# A nanobody against a Roadblock/LAMTOR2 domain protein

The target was a Roadblock/LAMTOR2 domain-containing protein from Methanosarcinales: MVLPKEGGLTKSDELKSVLKDIELIGDIQASSIVSKDGLMMVSDCTGNVDADLIGAMVAMLIRSAGHVVEELQKGGVEYLLLHTESGDILIMNVCSGAILCVVTDKYENLGLTIVGMKKASDKIKNILGG

The starting binder was a nanobody (VHH): QVQLQESGGGLVQAGGSLRLSCAASGSIPSNNFTGWYRQAPGKEREFVAAISNDGSTDYADSVKGRFTISRDNAKNTVYLQMNSLKPEDTAVYYCAVFNIGPNGKSYWGQGTQVTVSS

Predicted starting complex, target first:
Amino acid sequence: MVLPKEGGLTKSDELKSVLKDIELIGDIQASSIVSKDGLMMVSDCTGNVDADLIGAMVAMLIRSAGHVVEELQKGGVEYLLLHTESGDILIMNVCSGAILCVVTDKYENLGLTIVGMKKASDKIKNILGG
Amino acid sequence: QVQLQESGGGLVQAGGSLRLSCAASGSIPSNNFTGWYRQAPGKEREFVAAISNDGSTDYADSVKGRFTISRDNAKNTVYLQMNSLKPEDTAVYYCAVFNIGPNGKSYWGQGTQVTVSS
């Protein structure tokens, strides 16, 4: 049987697949894509987490970091690393409309996580057309 | 637990001003921030302005210099002063309160229409 297309994946499905690929690294506790306006686009996390709250906080953090780097004349923010007592939180500018957030529960895969997020960023840009 | 009531929307000519109010009631934890968002027909909801519990403010680039967010803690009310209004500011404006903490949640108002005519 020739594999029929169901009309293709939605953008939401394609973005979710990108998150699943990042999570193959193995230490990823949660991942999400948030609009620059702080609205959750897709997420892959467990638990009862208020997506609008998390999205708003993530967007606020990266906007504040943007002000700091602008004041210090360092250009734009590529990513934030919050090194916590129980893992890392990475918040990466993907494109003008999206922010990629990844939470880890350990530290030893940080380099792989950053590389994976950069690759994911390229895929997200292609999906969103920008 | 938190109820939000927006008011102050309406019809205004380009160059005019409006002040929106977001009155909050119910159990409002001290660690919160309040934001204004807007949604024009056929577009995604977008961020406009936010004010944190310490009084720090942030604005979208498109409204910076024209809009001012402020808070009256005695009235549990957040205001958005909108000056130099443009037709592209036409939207339904929503306020949201984001309570931070172990039971953190977001609360949204029902919105108030702002229409800016040319």

The site combined a helical surface, carrying target D52, L53, A56, M57, M60, R63, S64 and H67, with target loop residues D37, L39 and D50. Residues are numbered sequentially along each chain, not by an antibody scheme. All structures and outcomes were computed, not measured in experiments.

## CDR2 and CDR3 along the helical surface

The first round made the binder substitutions D58S/F98L. D58 in CDR2 had formed a salt bridge with target R63, while F98 in CDR3 lay against target D52, L53 and A56. Computed binding went down sharply. The variant could not be placed reliably on the target, and the lost charge, the lost ring or both could have been responsible.

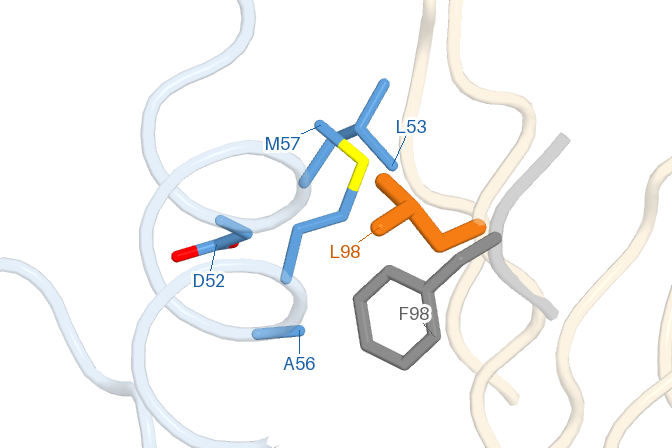
F98L laid onto the earlier pose near target D52, L53, A56 and M57, with the old side chain gray, the new one orange and target residues blue. Throughout, dashed lines are the polar contacts of just the one model drawn; a bond that most other predictions lack is treated as absent in the text.

Next, N53S altered a CDR2 residue with no lasting target contact. It scored level with the starting design and was not kept. Serine found no partner either, which probably explained the indifference.

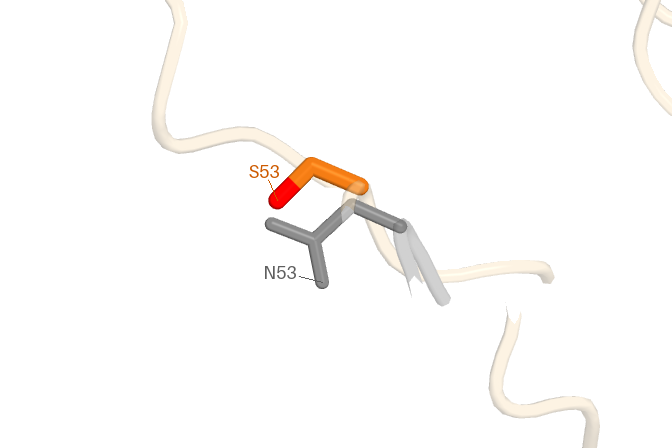
N53S, with no target residue near enough to be drawn.

The third round tried F98L alone, replacing the ring that met target D52, L53 and A56. This was predicted to diminish binding greatly. No dependable pose emerged, even with binder D58 intact. Leucine is hydrophobic too, but perhaps could not reproduce the broad, flat surface of phenylalanine.

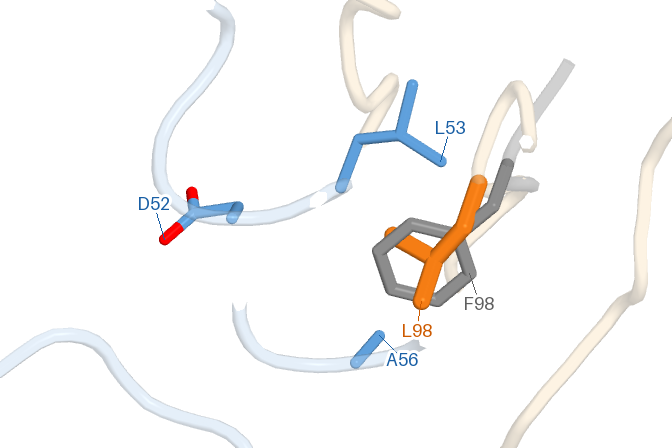
F98L laid onto the earlier pose beside target D52, L53 and A56.

N53S/G104A then paired the earlier CDR2 substitution with a change to a CDR3 glycine that grazed target D50 and L53. The pair scored far below the starting design and had no reliable pose. Because N53S alone had been neutral, G104A was the likely cause. Glycine permits tight turns and close approaches that even a methyl group can obstruct.

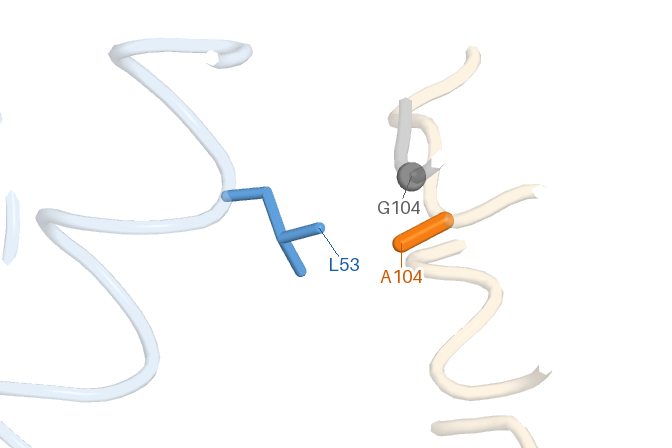
G104A beside target L53.

In the fifth round, P29S/I100V changed a CDR1 proline without a steady contact and a CDR3 isoleucine that only brushed target L53 and M57. Computed binding went up, making this the best design so far. Binder V100 now rested against target M57, while S29 remained unengaged. The smaller valine may have seated the loop better, although removing the proline could also have helped.

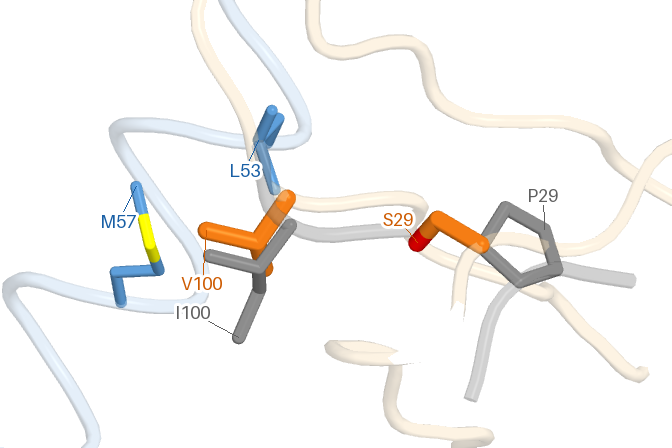
P29S/I100V, with target L53 and M57.

## Around target D50 and R63

On that new background came D58E/S106G. Binder D58 had paired with target R63, and S106 in CDR3 had hydrogen-bonded to target D50 through both backbone and side chain. The substitutions were expected to reduce affinity greatly. With no trustworthy pose, the effect of a longer acid could not be separated from that of a missing hydroxyl and a looser backbone.

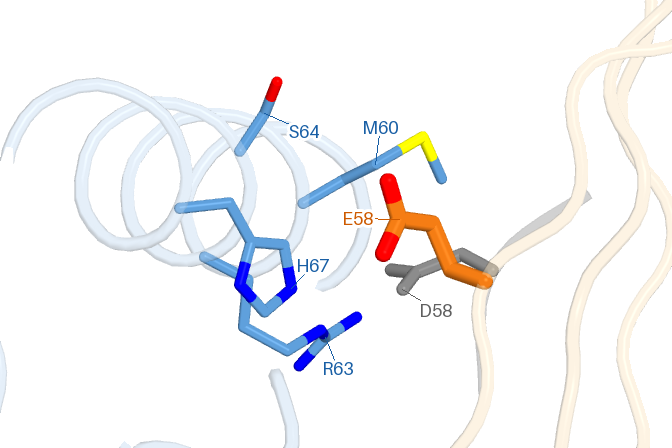
D58E laid onto the earlier pose near target M60, R63, S64 and H67.

S106N changed only the serine that bonded to target D50. It scored far below the best design so far, and its placement was uncertain. Asparagine can also donate hydrogen bonds, so polarity alone appeared insufficient; serine's short reach probably mattered.

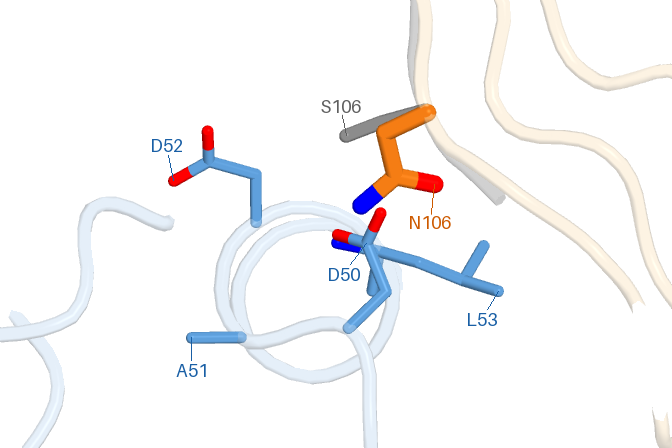
S106N laid onto the earlier pose near target D50, A51, D52 and L53.

The eighth round introduced T57L/K105Q. Binder T57 in CDR2 had no stable contact, and K105 in CDR3 lightly touched target D50 and L53. The pair was predicted to boost binding and was carried forward. Binder L57 still lacked a partner and Q105 touched the same residues just as lightly, so the contacts did not explain the gain.

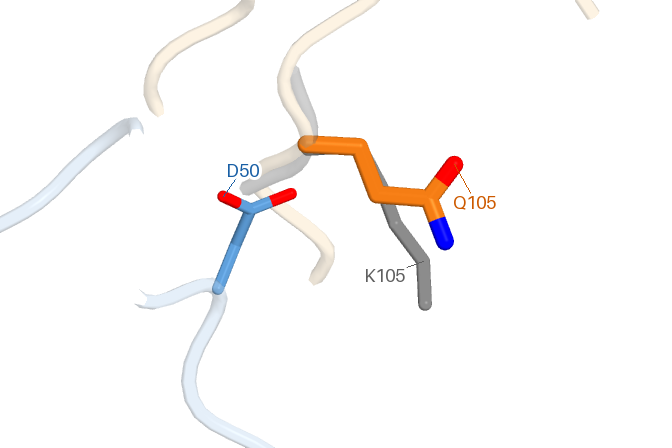
K105Q beside target D50.

## CDR1 and CDR2 near target M60

F33V shortened a CDR1 side chain that spanned target L53, A56, M57 and M60. Computed binding fell steeply. Valine reached only M60, and packing was also lost between binder D58 and target R63, and between binder W108 and target D52. The ring seemed both to cover this hydrophobic patch and to steady contacts on either side.

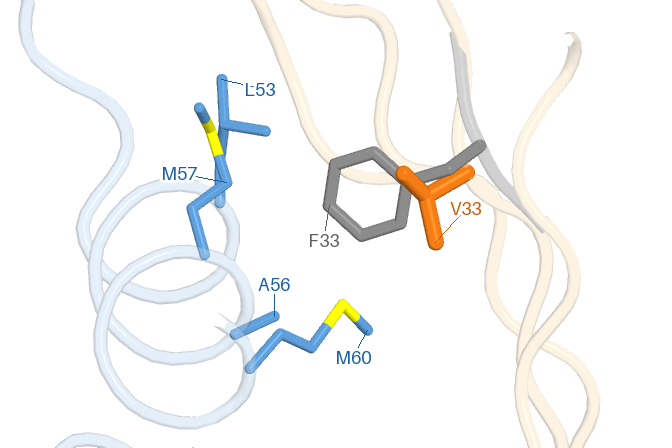
F33V among target L53, A56, M57 and M60.

S56F replaced a CDR2 serine that had no persistent contact. The variant scored above the best design so far and took its place. Binder F56 lay against target M60, suggesting that the ring reached nonpolar surface beyond serine's range. Methionine's flexible, sulfur-containing side chain often packs well with aromatic rings.

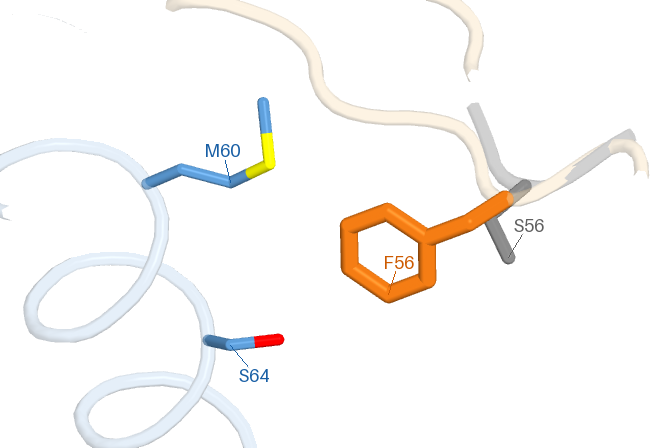
S56F near target M60 and S64.

## CDR3 facing target D50, D52 and L53

The eleventh round, N103K/Q105K, placed lysines at a CDR3 position with no steady partner and at one that skimmed target D50 and L53. Predicted binding was essentially unchanged, and neither was kept. The contacts stayed as they were, with no salt bridge to D50. Restoring K105 at no evident cost hinted that T57L had contributed earlier, though N103K clouded that comparison.

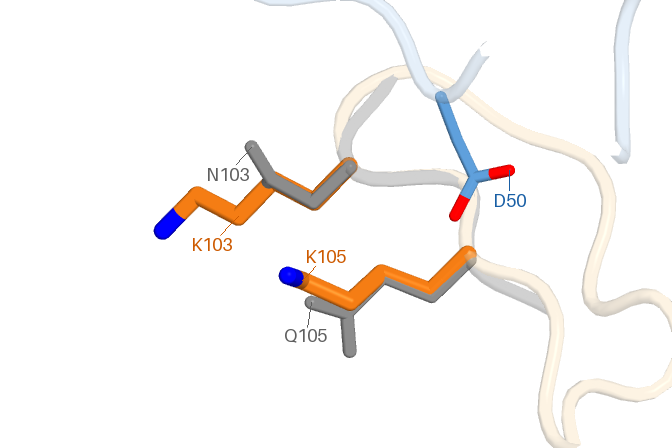
N103K/Q105K, with target D50.

F98R/N99I replaced the binder ring over target D52, L53 and A56, along with a neighbor that barely reached L53. It was predicted to diminish binding severely. R98 formed a salt bridge with target D52 and still met L53, but lost A56, while I99 remained marginal. Binder S106 gained packing against target D52 and a hydrogen bond to the L53 backbone, but lost its side-chain bond to D50. The new interactions apparently could not make up for the original fit.

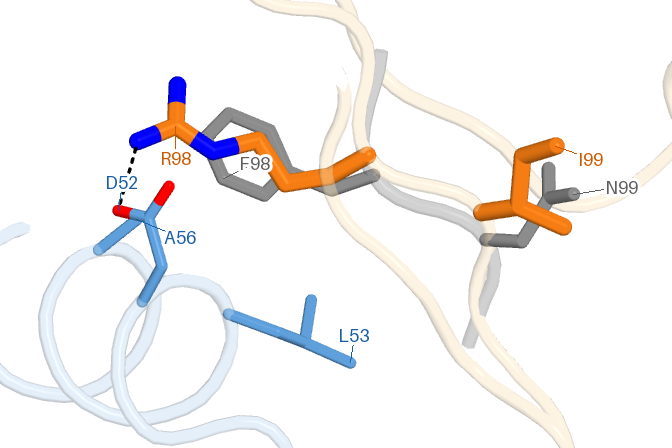
F98R/N99I near target D52, L53 and A56.

S106D exchanged the binder's hydrogen-bonding partner for target D50 for an aspartate. Computed binding dropped a long way, and no convincing pose was found. Repulsion from target D50 and D52 plausibly added to the loss of serine's fit, though charge could not explain the earlier result with asparagine.

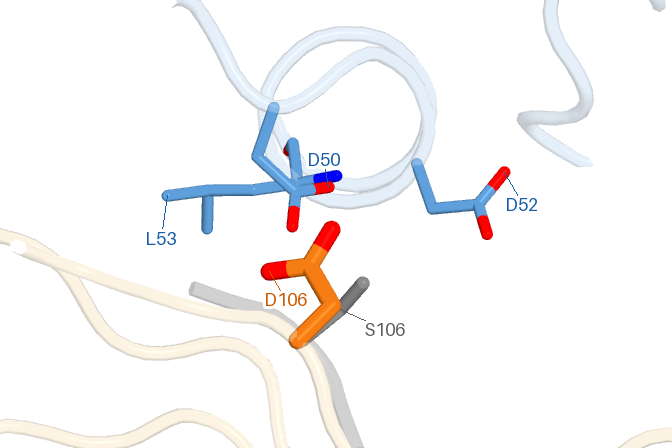
S106D laid onto the earlier pose beside target D50, D52 and L53.

G104N/S106K changed both the glycine skirting target D50 and L53 and the serine bonded to D50. This variant scored far below the best design so far and could not be positioned with confidence. A positive charge might have complemented the target's acids, but added bulk at either position may have disrupted the loop.

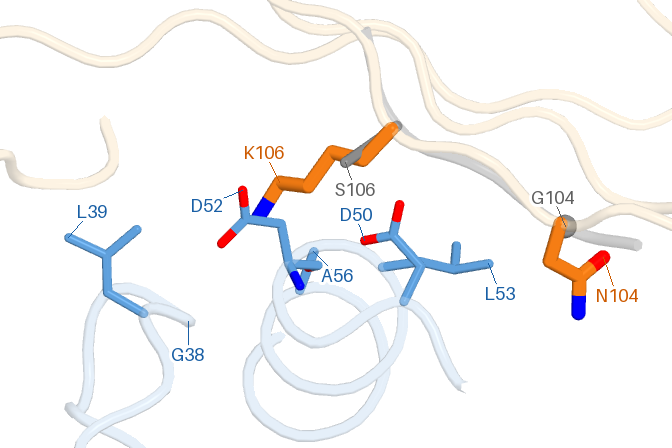
G104N/S106K laid onto the earlier pose near target G38, L39, D50, D52, L53 and A56.

With S106V, the serine bonded to target D50 became a small, branched, nonpolar residue. The substitution was expected to reduce affinity substantially. Valine kept the backbone hydrogen bond and packed against target D52 and L53, but could not supply the side-chain bond. Binder F98 and W108 both lost their packing with D52, and W108 its hydrogen bond too, suggesting that valine crowded its neighbors.

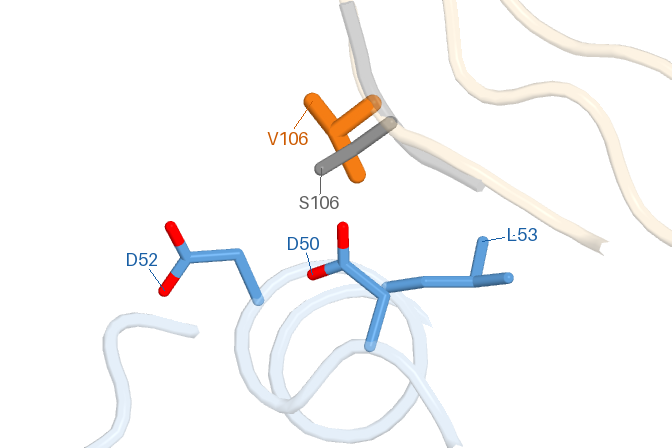
S106V beside target D50, D52 and L53.

F56L/F98Y altered two binder rings, the first lying on target M60 and the second on target D52, L53 and A56. Computed binding went down heavily. L56 had no steady contact, whereas Y98 kept the same partners. Binder W108 lost its packing against target D52, and binder E46 was no longer near the like charge of target D37. Lost M60 coverage or a shift caused by tyrosine's hydroxyl could have been to blame; neither substitution was tried alone.

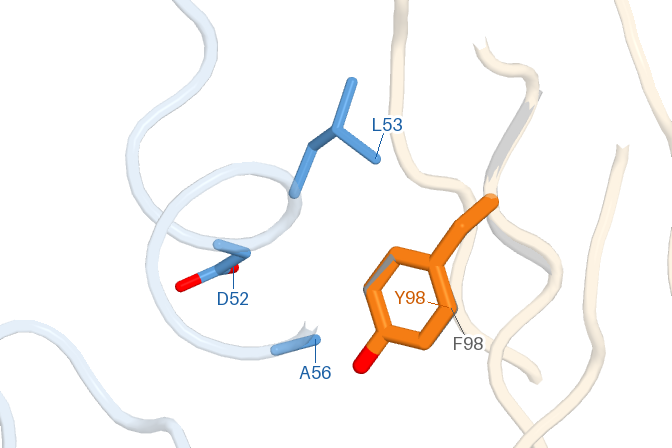
F98Y against target D52, L53 and A56.

## The whole interface

The best design overall carried P29S/S56F/T57L/I100V/K105Q, scored far above the start and had a confidently predicted interface: QVQLQESGGGLVQAGGSLRLSCAASGSISSNNFTGWYRQAPGKEREFVAAISNDGFLDYADSVKGRFTISRDNAKNTVYLQMNSLKPEDTAVYYCAVFNVGPNGQSYWGQGTQVTVSS

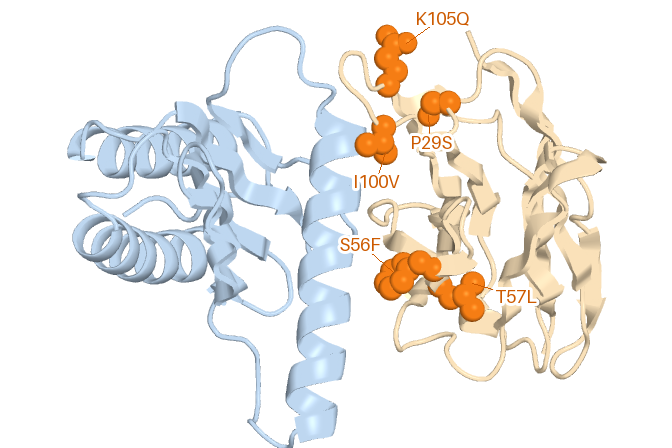
The final complex, with the target pale blue, the binder pale orange and side chains that differ from the start as orange spheres.

The predictions favored aromatic cover of the target's hydrophobic helical face: binder F33 over target L53, A56, M57 and M60, binder F98 over D52, L53 and A56, and binder F56 on M60. A compact valine at binder position 100 added contact with target M57, although its benefit was never separated from P29S.

Around that core, the favored design kept polar partners, with binder S106 bonded to target D50, binder W108 to target D52, and binder D58 paired with target R63. D58 was changed only alongside other residues, so its importance remained uncertain. The framework contacts went untested, including W108, R45 on target L39, and F47 on target D37 and R63.

The predictions argued against shrinking binder F33 or F98, trading the F98 ring for a charge, and probably enlarging G104. At binder position 106 they favored serine's small hydroxyl side chain over every alternative tried, whether polar, charged or hydrophobic.